# Fitting an antibody to the loops of a bacterial deaminase

This site on bacterial 2-iminobutanoate/2-iminopropanoate deaminase posed a problem of mixed chemistry. Its loops set nonpolar side chains and exposed backbone beside charges of both signs, so an antibody Fv had to cover greasy surface while compensating polar groups for the water they lost.

Target sequence: MKKAVSTNKAPQAIGPYSQGVSFGDLIFTSGQIPVNPASSEIPSGIKEQTKQVLSNISAVLEAAGSSMDKVLKTTVYIKDMNDFAAMNEVYSSFFKEPFPARTTVEVSRLPKDVFVEIEAVAYK

Starting Fv: VH: QITLKESGPTLVKPTQTLTLTCTVSGFSLTSYSVNWIRQPPGKALEWLGVIYIGGNKNYNAAFMSRLTITKDNSKNQVVLTMNNMDPVDTATYYCARDADFLGFGDFGYWGQGTLVTVSS VL: DIQMTQSPSSLSASVGDRVTITCKASQDILILVAWYQQKPGKAPKLLIYDAKSLQTGVPDRFSGSGYGTDFTFTISSLQPEDIATYFCQQDKKLPFTFGQGTKLEIK

In silico complex, binder last:
Amino acid sequence: MKKAVSTNKAPQAIGPYSQGVSFGDLIFTSGQIPVNPASSEIPSGIKEQTKQVLSNISAVLEAAGSSMDKVLKTTVYIKDMNDFAAMNEVYSSFFKEPFPARTTVEVSRLPKDVFVEIEAVAYK
Amino acid sequence: QITLKESGPTLVKPTQTLTLTCTVSGFSLTSYSVNWIRQPPGKALEWLGVIYIGGNKNYNAAFMSRLTITKDNSKNQVVLTMNNMDPVDTATYYCARDADFLGFGDFGYWGQGTLVTVSS
Amino acid sequence: DIQMTQSPSSLSASVGDRVTITCKASQDILILVAWYQQKPGKAPKLLIYDAKSLQTGVPDRFSGSGYGTDFTFTISSLQPEDIATYFCQQDKKLPFTFGQGTKLEIK
């Protein structure tokens, strides 16, 4: 049976979704946008936004008994592919070899017109 | 149809506690957060706080020492409690929900509001 | 807290006129501003979110623009039913804060 993951160390769910869901050993996070969980602030730049997004993913995984080193797959939604190198610089600081499988796509618009959104699949 | 409706006393004496109830319809409190916002007569709106689907809250720091927001999901009710009311707290009180799931802070659904007067 | 400073405080215009209202944030809020219409005795109505995005059901004579700290709300051709107070709101961070409003009257 699937089980909701909830934590106050990542942005609260504000609609019909969970911050994360676990089923067996697998954990799926919702797409994380760069909202600070305490202040609700959205940072101004792509690097700061990427850091906030990956910190939010880490918080959801920790609440589920997992960690960033157990991430199997990420999907990166980026507003402007010209920001890829800056996003990737921050992204690389959150993972070690063997790296997660990754998809990166450019999208026409993200919630709150943010520059980046990332979702992750991990194991316990 | 999404609706929110505020109910409670319209006259409160200084130092008393205000309790307002927001009754919602057309959506579930297990799926959407609800905000409280007030408007003093002739003045700007003031955001008071939010209760999230899981029951966690954020309060405006200016009010947090005397503000409590709770909810009962099965009754579709969100309750605002504000202690130690003062005449400056005279305002129309609204409950509100975000317009969509795109993000927090775009209030697309509002109750009609209830004017609360604080006087002797 | 982020302060939202709105101007003018009141405005009188004729039917068919172009009306412009401005809002200035005390710090960078990206595009994270909403615009509301409030008629006397009624709750606010969301018109515009994320600076320029029109809420469903809002006539296209309403528009918004801006980025950073300076934001503009425009009614391209004023209609009699547009008599109201209009105000901006930032949603960059908590607490969410509102401008004091522009009271719009038809002369």

All structures were computed, and every effect came from comparing predicted interfaces, not from measurement. Numbering is sequential along each chain; antibody residues carry VH or VL, and unlabelled residues belong to the target.

In the starting model, VH covered the Gln12–Pro16 loop, VL followed Ser39–Ser44, and both reached Lys112. Each variant was made from, and compared with, the best design so far, called the parent.

## VH Ser33→Pro/VH Gly103→Gln

In the VH Ser33→Pro/VH Gly103→Gln variant, the predicted bond with the target was far stronger than in the starting design. In CDR-H1, proline packed against Ile14, which serine had only grazed, while the CDR-H3 glutamine merely brushed Lys112. VH Phe101 also settled onto Gly15 and Pro16. A nonpolar ring plausibly suited isoleucine better than a hydroxyl did, although neither replacement was tested alone. Both were carried forward.

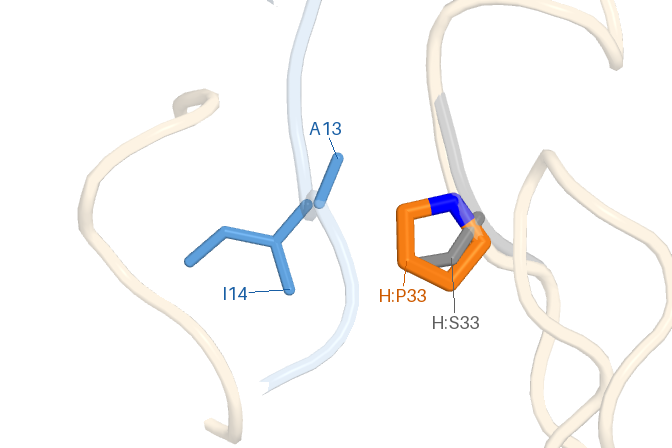
VH Ser33→Pro beside Ala13 and Ile14, with the old side chain gray, the new one orange and target residues blue. Here and below, any dashes link polar atoms that lie close in one sampled model; the description keeps to bonds found in a majority of the models.

## VH Phe101→Asn/VH Leu102→Val

In the VH Phe101→Asn/VH Leu102→Val variant, the binder's modelled hold was far weaker. The smaller CDR-H3 side chains gave up phenylalanine's packing on Gly15 and Pro16 and leucine's on Pro111, and the salt bridge from VH Asp106 to Lys112 disappeared. Uncovering the target's prolines probably contributed.

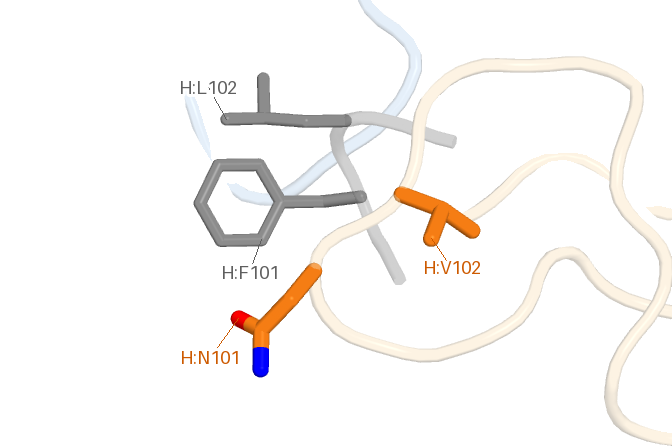
VH Phe101→Asn/VH Leu102→Val, with the parent laid onto the new pose and no target residue near enough to draw.

## VH Ser31→Val/VH Asp106→Tyr

The expected effect of VH Ser31→Val/VH Asp106→Tyr was that binding got neither appreciably stronger nor weaker. Valine turned serine's glancing contact into packing on Gly15 and Pro16, with a backbone hydrogen bond to Gly15, but tyrosine surrendered the salt bridge to Lys112. Gains and losses may have cancelled, and the parent stayed.

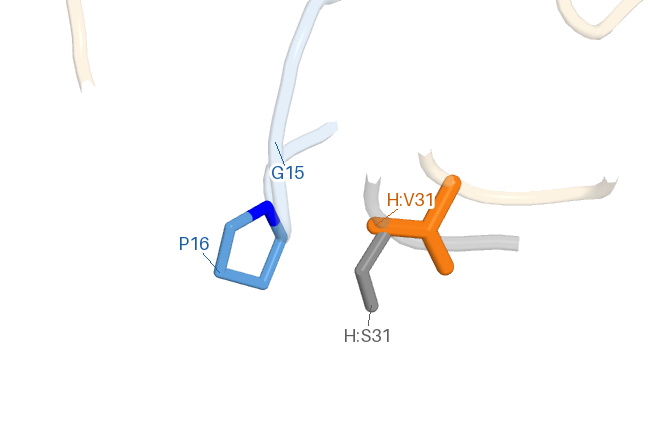
VH Ser31→Val beside Gly15 and Pro16.

## VH Phe101→Asp/VL Lys93→Arg

Carrying VH Phe101→Asp/VL Lys93→Arg, the binder formed a predicted interaction that roughly matched the parent's. Aspartate still lay against Gly15 and Pro16, and the CDR-L3 arginine added a salt bridge to the existing contact with Glu41. Either the aromatic ring was dispensable or the bridge offset its loss. Neither replacement was kept.

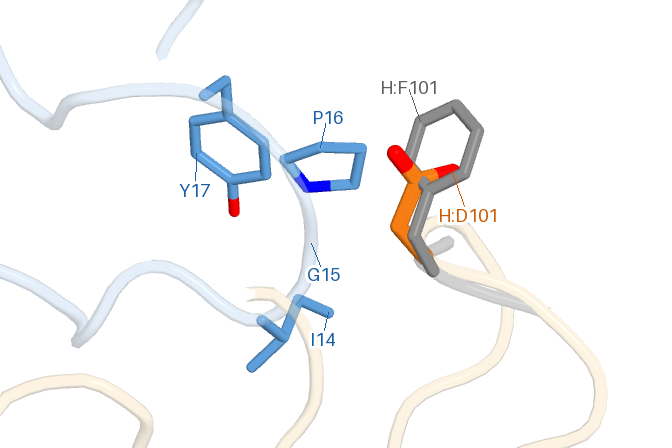
VH Phe101→Asp along the stretch from Ile14 to Tyr17.

## VH Tyr52→His/VH Leu102→Gln

In the VH Tyr52→His/VH Leu102→Gln variant, the computed bond was far weaker than in the parent. Histidine in CDR-H2 still met Gln12, and glutamine still met Pro111, so the contacts did not explain the drop. A polar amide may simply have made a poorer cover for proline.

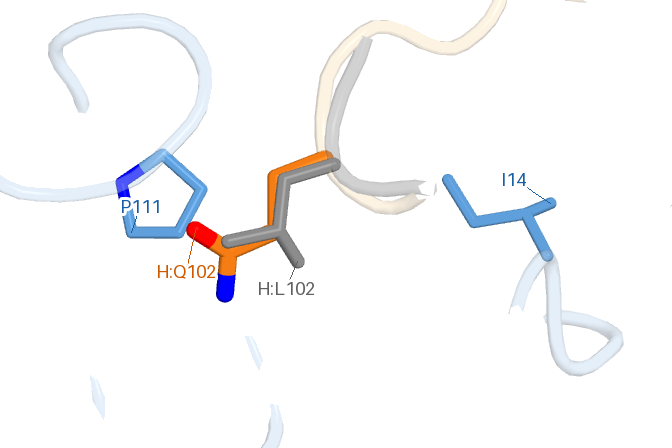
VH Leu102→Gln near Ile14 and Pro111.

## VH Pro33→Asn/VL Lys92→His

With VH Pro33→Asn/VL Lys92→His, the binder's predicted hold was much weaker. Proline had packed on Ile14, while lysine had paired with Glu41 and hydrogen-bonded to the Ile42 backbone. A mostly neutral histidine would replace that charge poorly, but the variant had no reliable pose in which to check this.

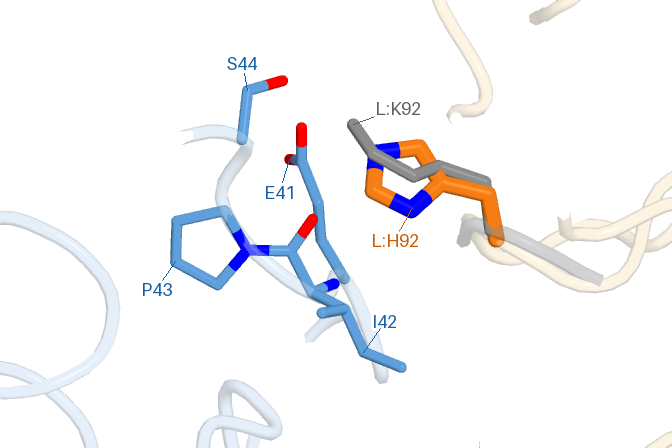
VL Lys92→His, laid onto the parent's pose near Glu41 and Ile42.

## VH Phe101→Asn/VH Gln103→Tyr

The expected effect of VH Phe101→Asn/VH Gln103→Tyr was a large loss of binding. The ring over Gly15 and Pro16 was removed, and a bulky one replaced the glutamine skimming Lys112. The complex could not be placed confidently. Asparagine here had now featured in two poor variants, though never alone.

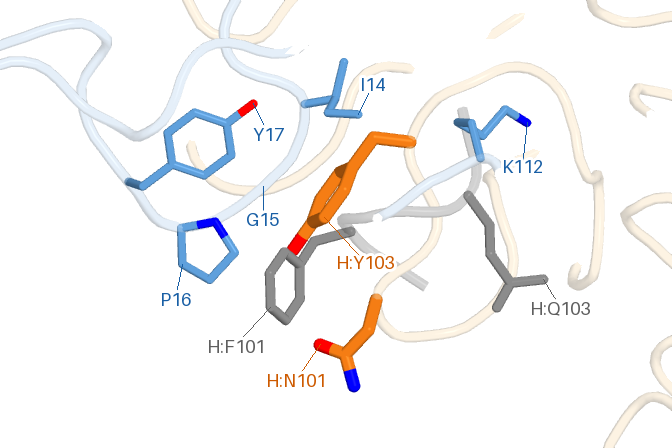
VH Phe101→Asn/VH Gln103→Tyr, laid onto the parent's pose near Gly15, Pro16 and Lys112.

## VH Pro33→Met/VH Tyr52→Asn

Carrying VH Pro33→Met/VH Tyr52→Asn, the binder formed a far weaker modelled interaction than the parent. The rings that had rested on Ile14 and Gln12 were gone, perhaps taking a firm seat for that loop with them. The new pose was too uncertain to interpret.

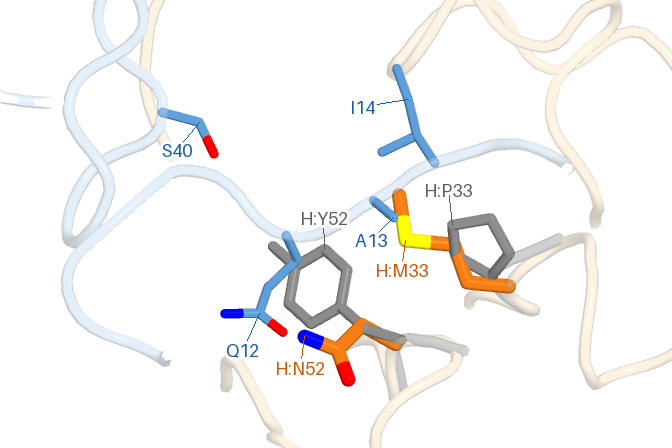
VH Pro33→Met/VH Tyr52→Asn, laid onto the parent's pose near Gln12, Ala13 and Ile14.

## VH Phe104→Ile/VL Lys93→Glu

In the VH Phe104→Ile/VL Lys93→Glu variant, the predicted bond was far weaker than the parent's. The CDR-H3 phenylalanine had packed against Ile14, and the lysine against Glu41. A branched side chain may have fitted badly, and glutamate may have repelled Glu41, but no dependable pose emerged to support either idea.

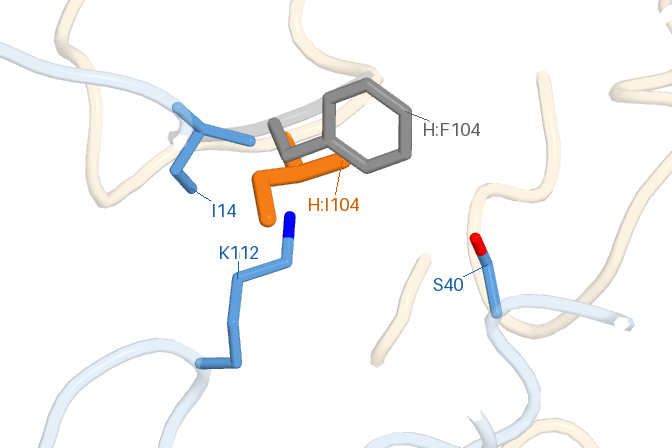
VH Phe104→Ile, laid onto the parent's pose among Ile14, Ser40 and Lys112.

## VH Asn56→Ser/VH Phe104→Trp

With VH Asn56→Ser/VH Phe104→Trp, the binder's computed hold was much weaker. The CDR-H2 serine hydrogen-bonded to Asn8 instead of Gln12, while tryptophan preserved the Ile14 packing and the backbone hydrogen bond to Lys112. Such modest changes in contact left the size of the loss unexplained.

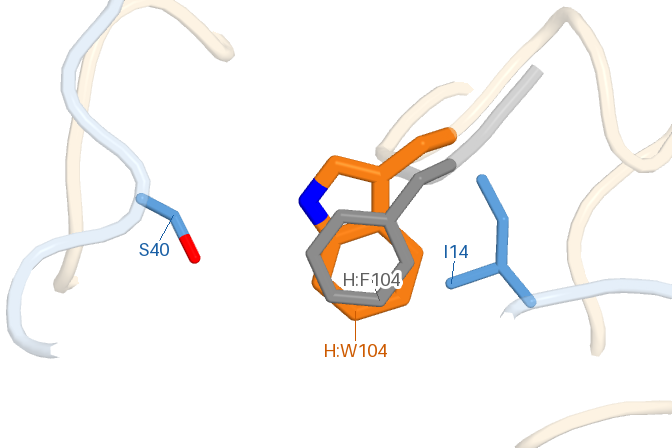
VH Phe104→Trp beside Ile14 and Ser40.

## VH Pro33→Trp/VH Phe104→Tyr

The predicted effect of VH Pro33→Trp/VH Phe104→Tyr was that binding got far weaker. Both residues stayed on Ile14 and reached further, tryptophan to Gln12 and the Ala13 backbone, tyrosine to target Ile33 and Lys112. VH Asn56, however, let go of Gln12. The added bulk may have disturbed the neighbouring fit.

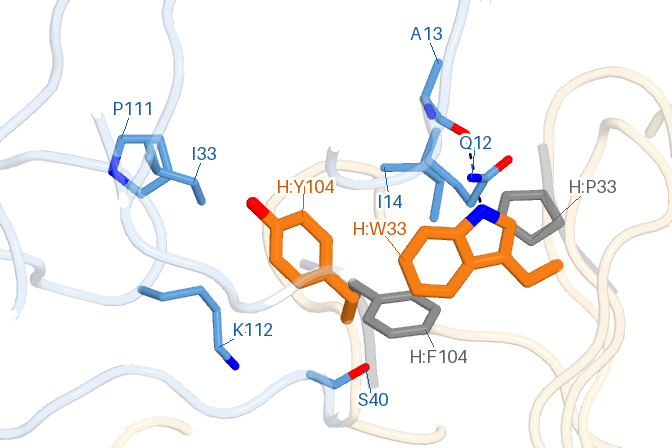
VH Pro33→Trp/VH Phe104→Tyr among target Gln12, Ala13, Ile14, Ile33 and Lys112.

## VH Phe101→Trp/VL Asp91→Tyr

Carrying VH Phe101→Trp/VL Asp91→Tyr, the binder was predicted to interact far more weakly than the parent. Tryptophan still covered Gly15 and Pro16, but the CDR-L3 tyrosine only grazed Lys112, where aspartate had made a salt bridge. Losing that charge pair was a plausible cause, although contacts with Pro111 and Arg109 also lapsed.

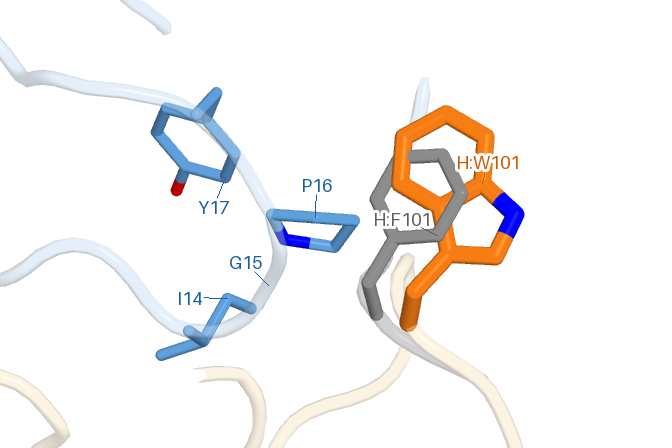
VH Phe101→Trp beside Gly15 and Pro16.

## VH Leu102→Lys/VH Phe104→Tyr

In the VH Leu102→Lys/VH Phe104→Tyr variant, the modelled bond was far weaker than in the parent. Nonpolar partners of Pro111 and Ile14 gave way to a charged side chain and a phenol, both costlier to bury. Without a trustworthy pose, that explanation remained conjecture.

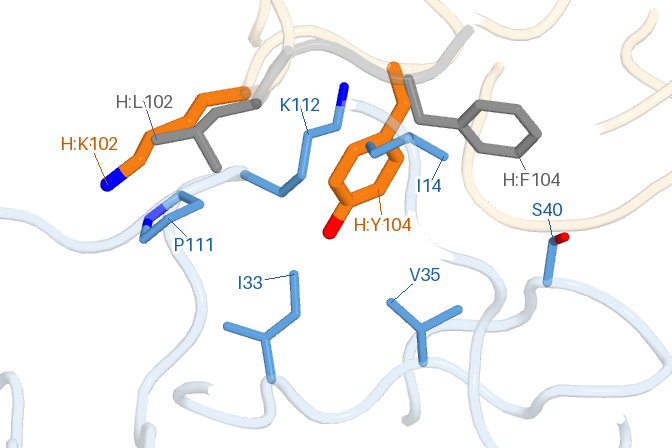
VH Leu102→Lys/VH Phe104→Tyr near Ile14, Pro111 and Lys112.

## VH Tyr52→His/VL Asp28→Ala

With VH Tyr52→His/VL Asp28→Ala, the binder's predicted hold was far weaker. Histidine stayed against Gln12, but VH Asn56 lost its hydrogen bond there, and the CDR-L1 alanine could not reproduce aspartate's bond to Ser44. A second poor result made histidine suspect without isolating it.

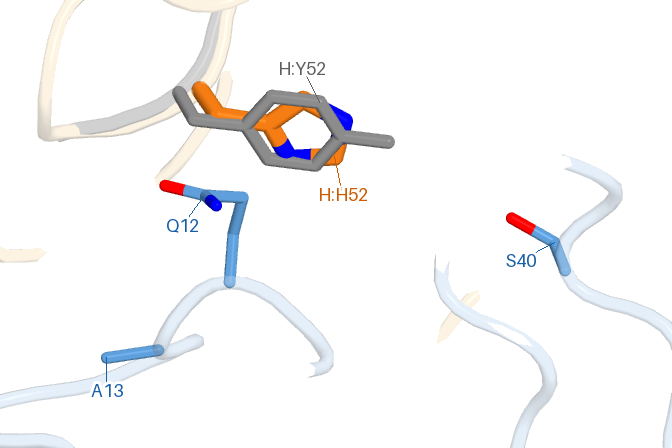
VH Tyr52→His beside Gln12, Ala13 and Ser40.

## VL Leu30→Asn/VL Asp91→Thr

The expected effect of VL Leu30→Asn/VL Asp91→Thr was weaker binding. Asparagine in CDR-L1 lost leucine's contact with Ser44, and neutral threonine forfeited the Lys112 salt bridge. VL Leu32 also left Ile42, and VL Lys92 lost its pairing with Glu41, suggesting a general loosening along VL.

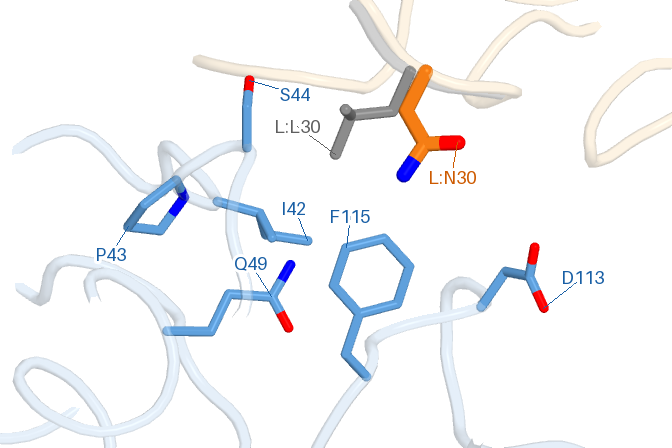
VL Leu30→Asn near Ile42, Pro43 and Ser44.

## VH Asn58→Leu/VL Ser53→Tyr

Carrying VH Asn58→Leu/VL Ser53→Tyr, the binder formed a stronger predicted interaction than the parent. The CDR-L2 tyrosine packed against Arg109 in place of serine's hydrogen bond, and VL Asp50 moved its salt bridge from Arg109 to Lys112. VH Phe104 gained packing on Val35 and Lys112. Leucine remained peripheral, skimming Pro37 and Ala38. Aromatic rings pair well with arginine, which may have helped, but the credit could not be divided. This variant became the parent.

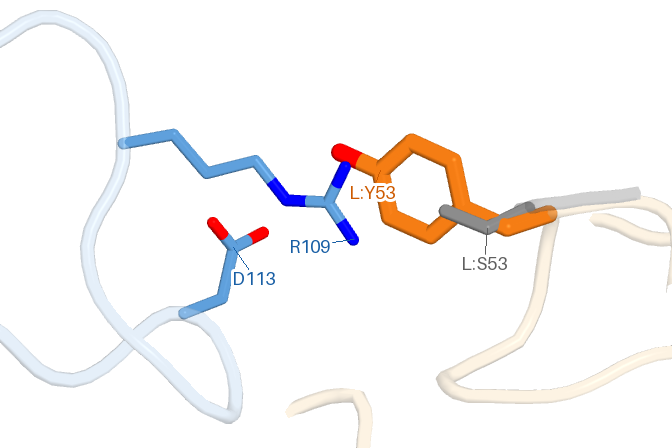
VL Ser53→Tyr with Arg109 and Asp113.

## VH Tyr52→Phe/VH Gln103→Glu

In the VH Tyr52→Phe/VH Gln103→Glu variant, the predicted bond was stronger than in the new parent. Phenylalanine kept the Gln12 contact without a hydroxyl, though it left Ile14. Where glutamine had hardly engaged, glutamate packed on Pro111 and Lys112 and hydrogen-bonded to the lysine's backbone, perhaps drawn in by the positive charge. VH Tyr32 took over Gly15 and Pro16 from VH Phe101. Both replacements were kept.

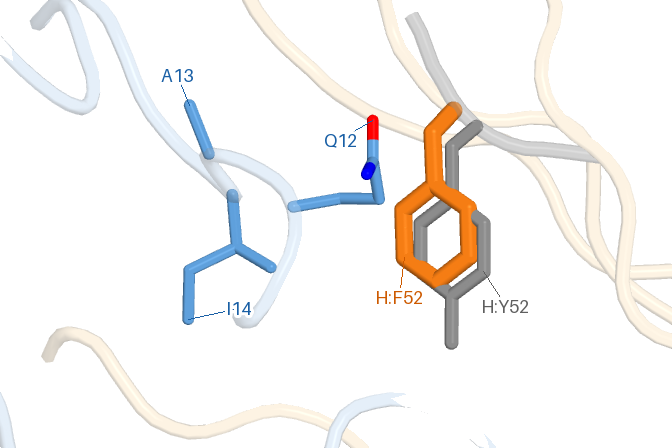
VH Tyr52→Phe beside Gln12, Ala13 and Ile14.

## The resulting design and the target's preferences

The best design combined VH Ser33→Pro/Tyr52→Phe/Asn58→Leu/Gly103→Glu with VL Ser53→Tyr. Its interface was modelled confidently, and its predicted binding was far stronger than at the start.

Final Fv: VH: QITLKESGPTLVKPTQTLTLTCTVSGFSLTSYPVNWIRQPPGKALEWLGVIFIGGNKLYNAAFMSRLTITKDNSKNQVVLTMNNMDPVDTATYYCARDADFLEFGDFGYWGQGTLVTVSS VL: DIQMTQSPSSLSASVGDRVTITCKASQDILILVAWYQQKPGKAPKLLIYDAKYLQTGVPDRFSGSGYGTDFTFTISSLQPEDIATYFCQQDKKLPFTFGQGTKLEIK

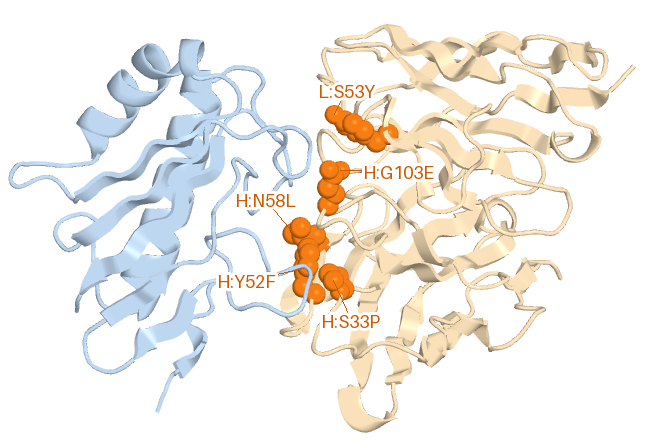
The final complex, with the target pale blue, the binder pale orange and side chains that differ from the start as orange spheres.

Because replacements came in pairs, preferences at single positions remained inferences. Around Gln12, Ile14 and Pro111, the predictions favored closely fitted nonpolar side chains: VH Pro33, VH Phe52, VH Leu102 and VH Phe104. Near Lys112 they favored the acids VL Asp91 and VH Glu103, with VL Lys92 opposite Glu41 and an aromatic VL Tyr53 against Arg109. VH positions 31 and 106 appeared more forgiving, and VH position 101 accepted aspartate alongside VL Arg93.

The predictions argued against enlarging the nonpolar core or making it more polar, against shortening VH Leu102, and against removing the charge of VL Asp91 or placing an acid opposite Glu41. They favored a snug fit and matched charges over extra contact bought with bulk.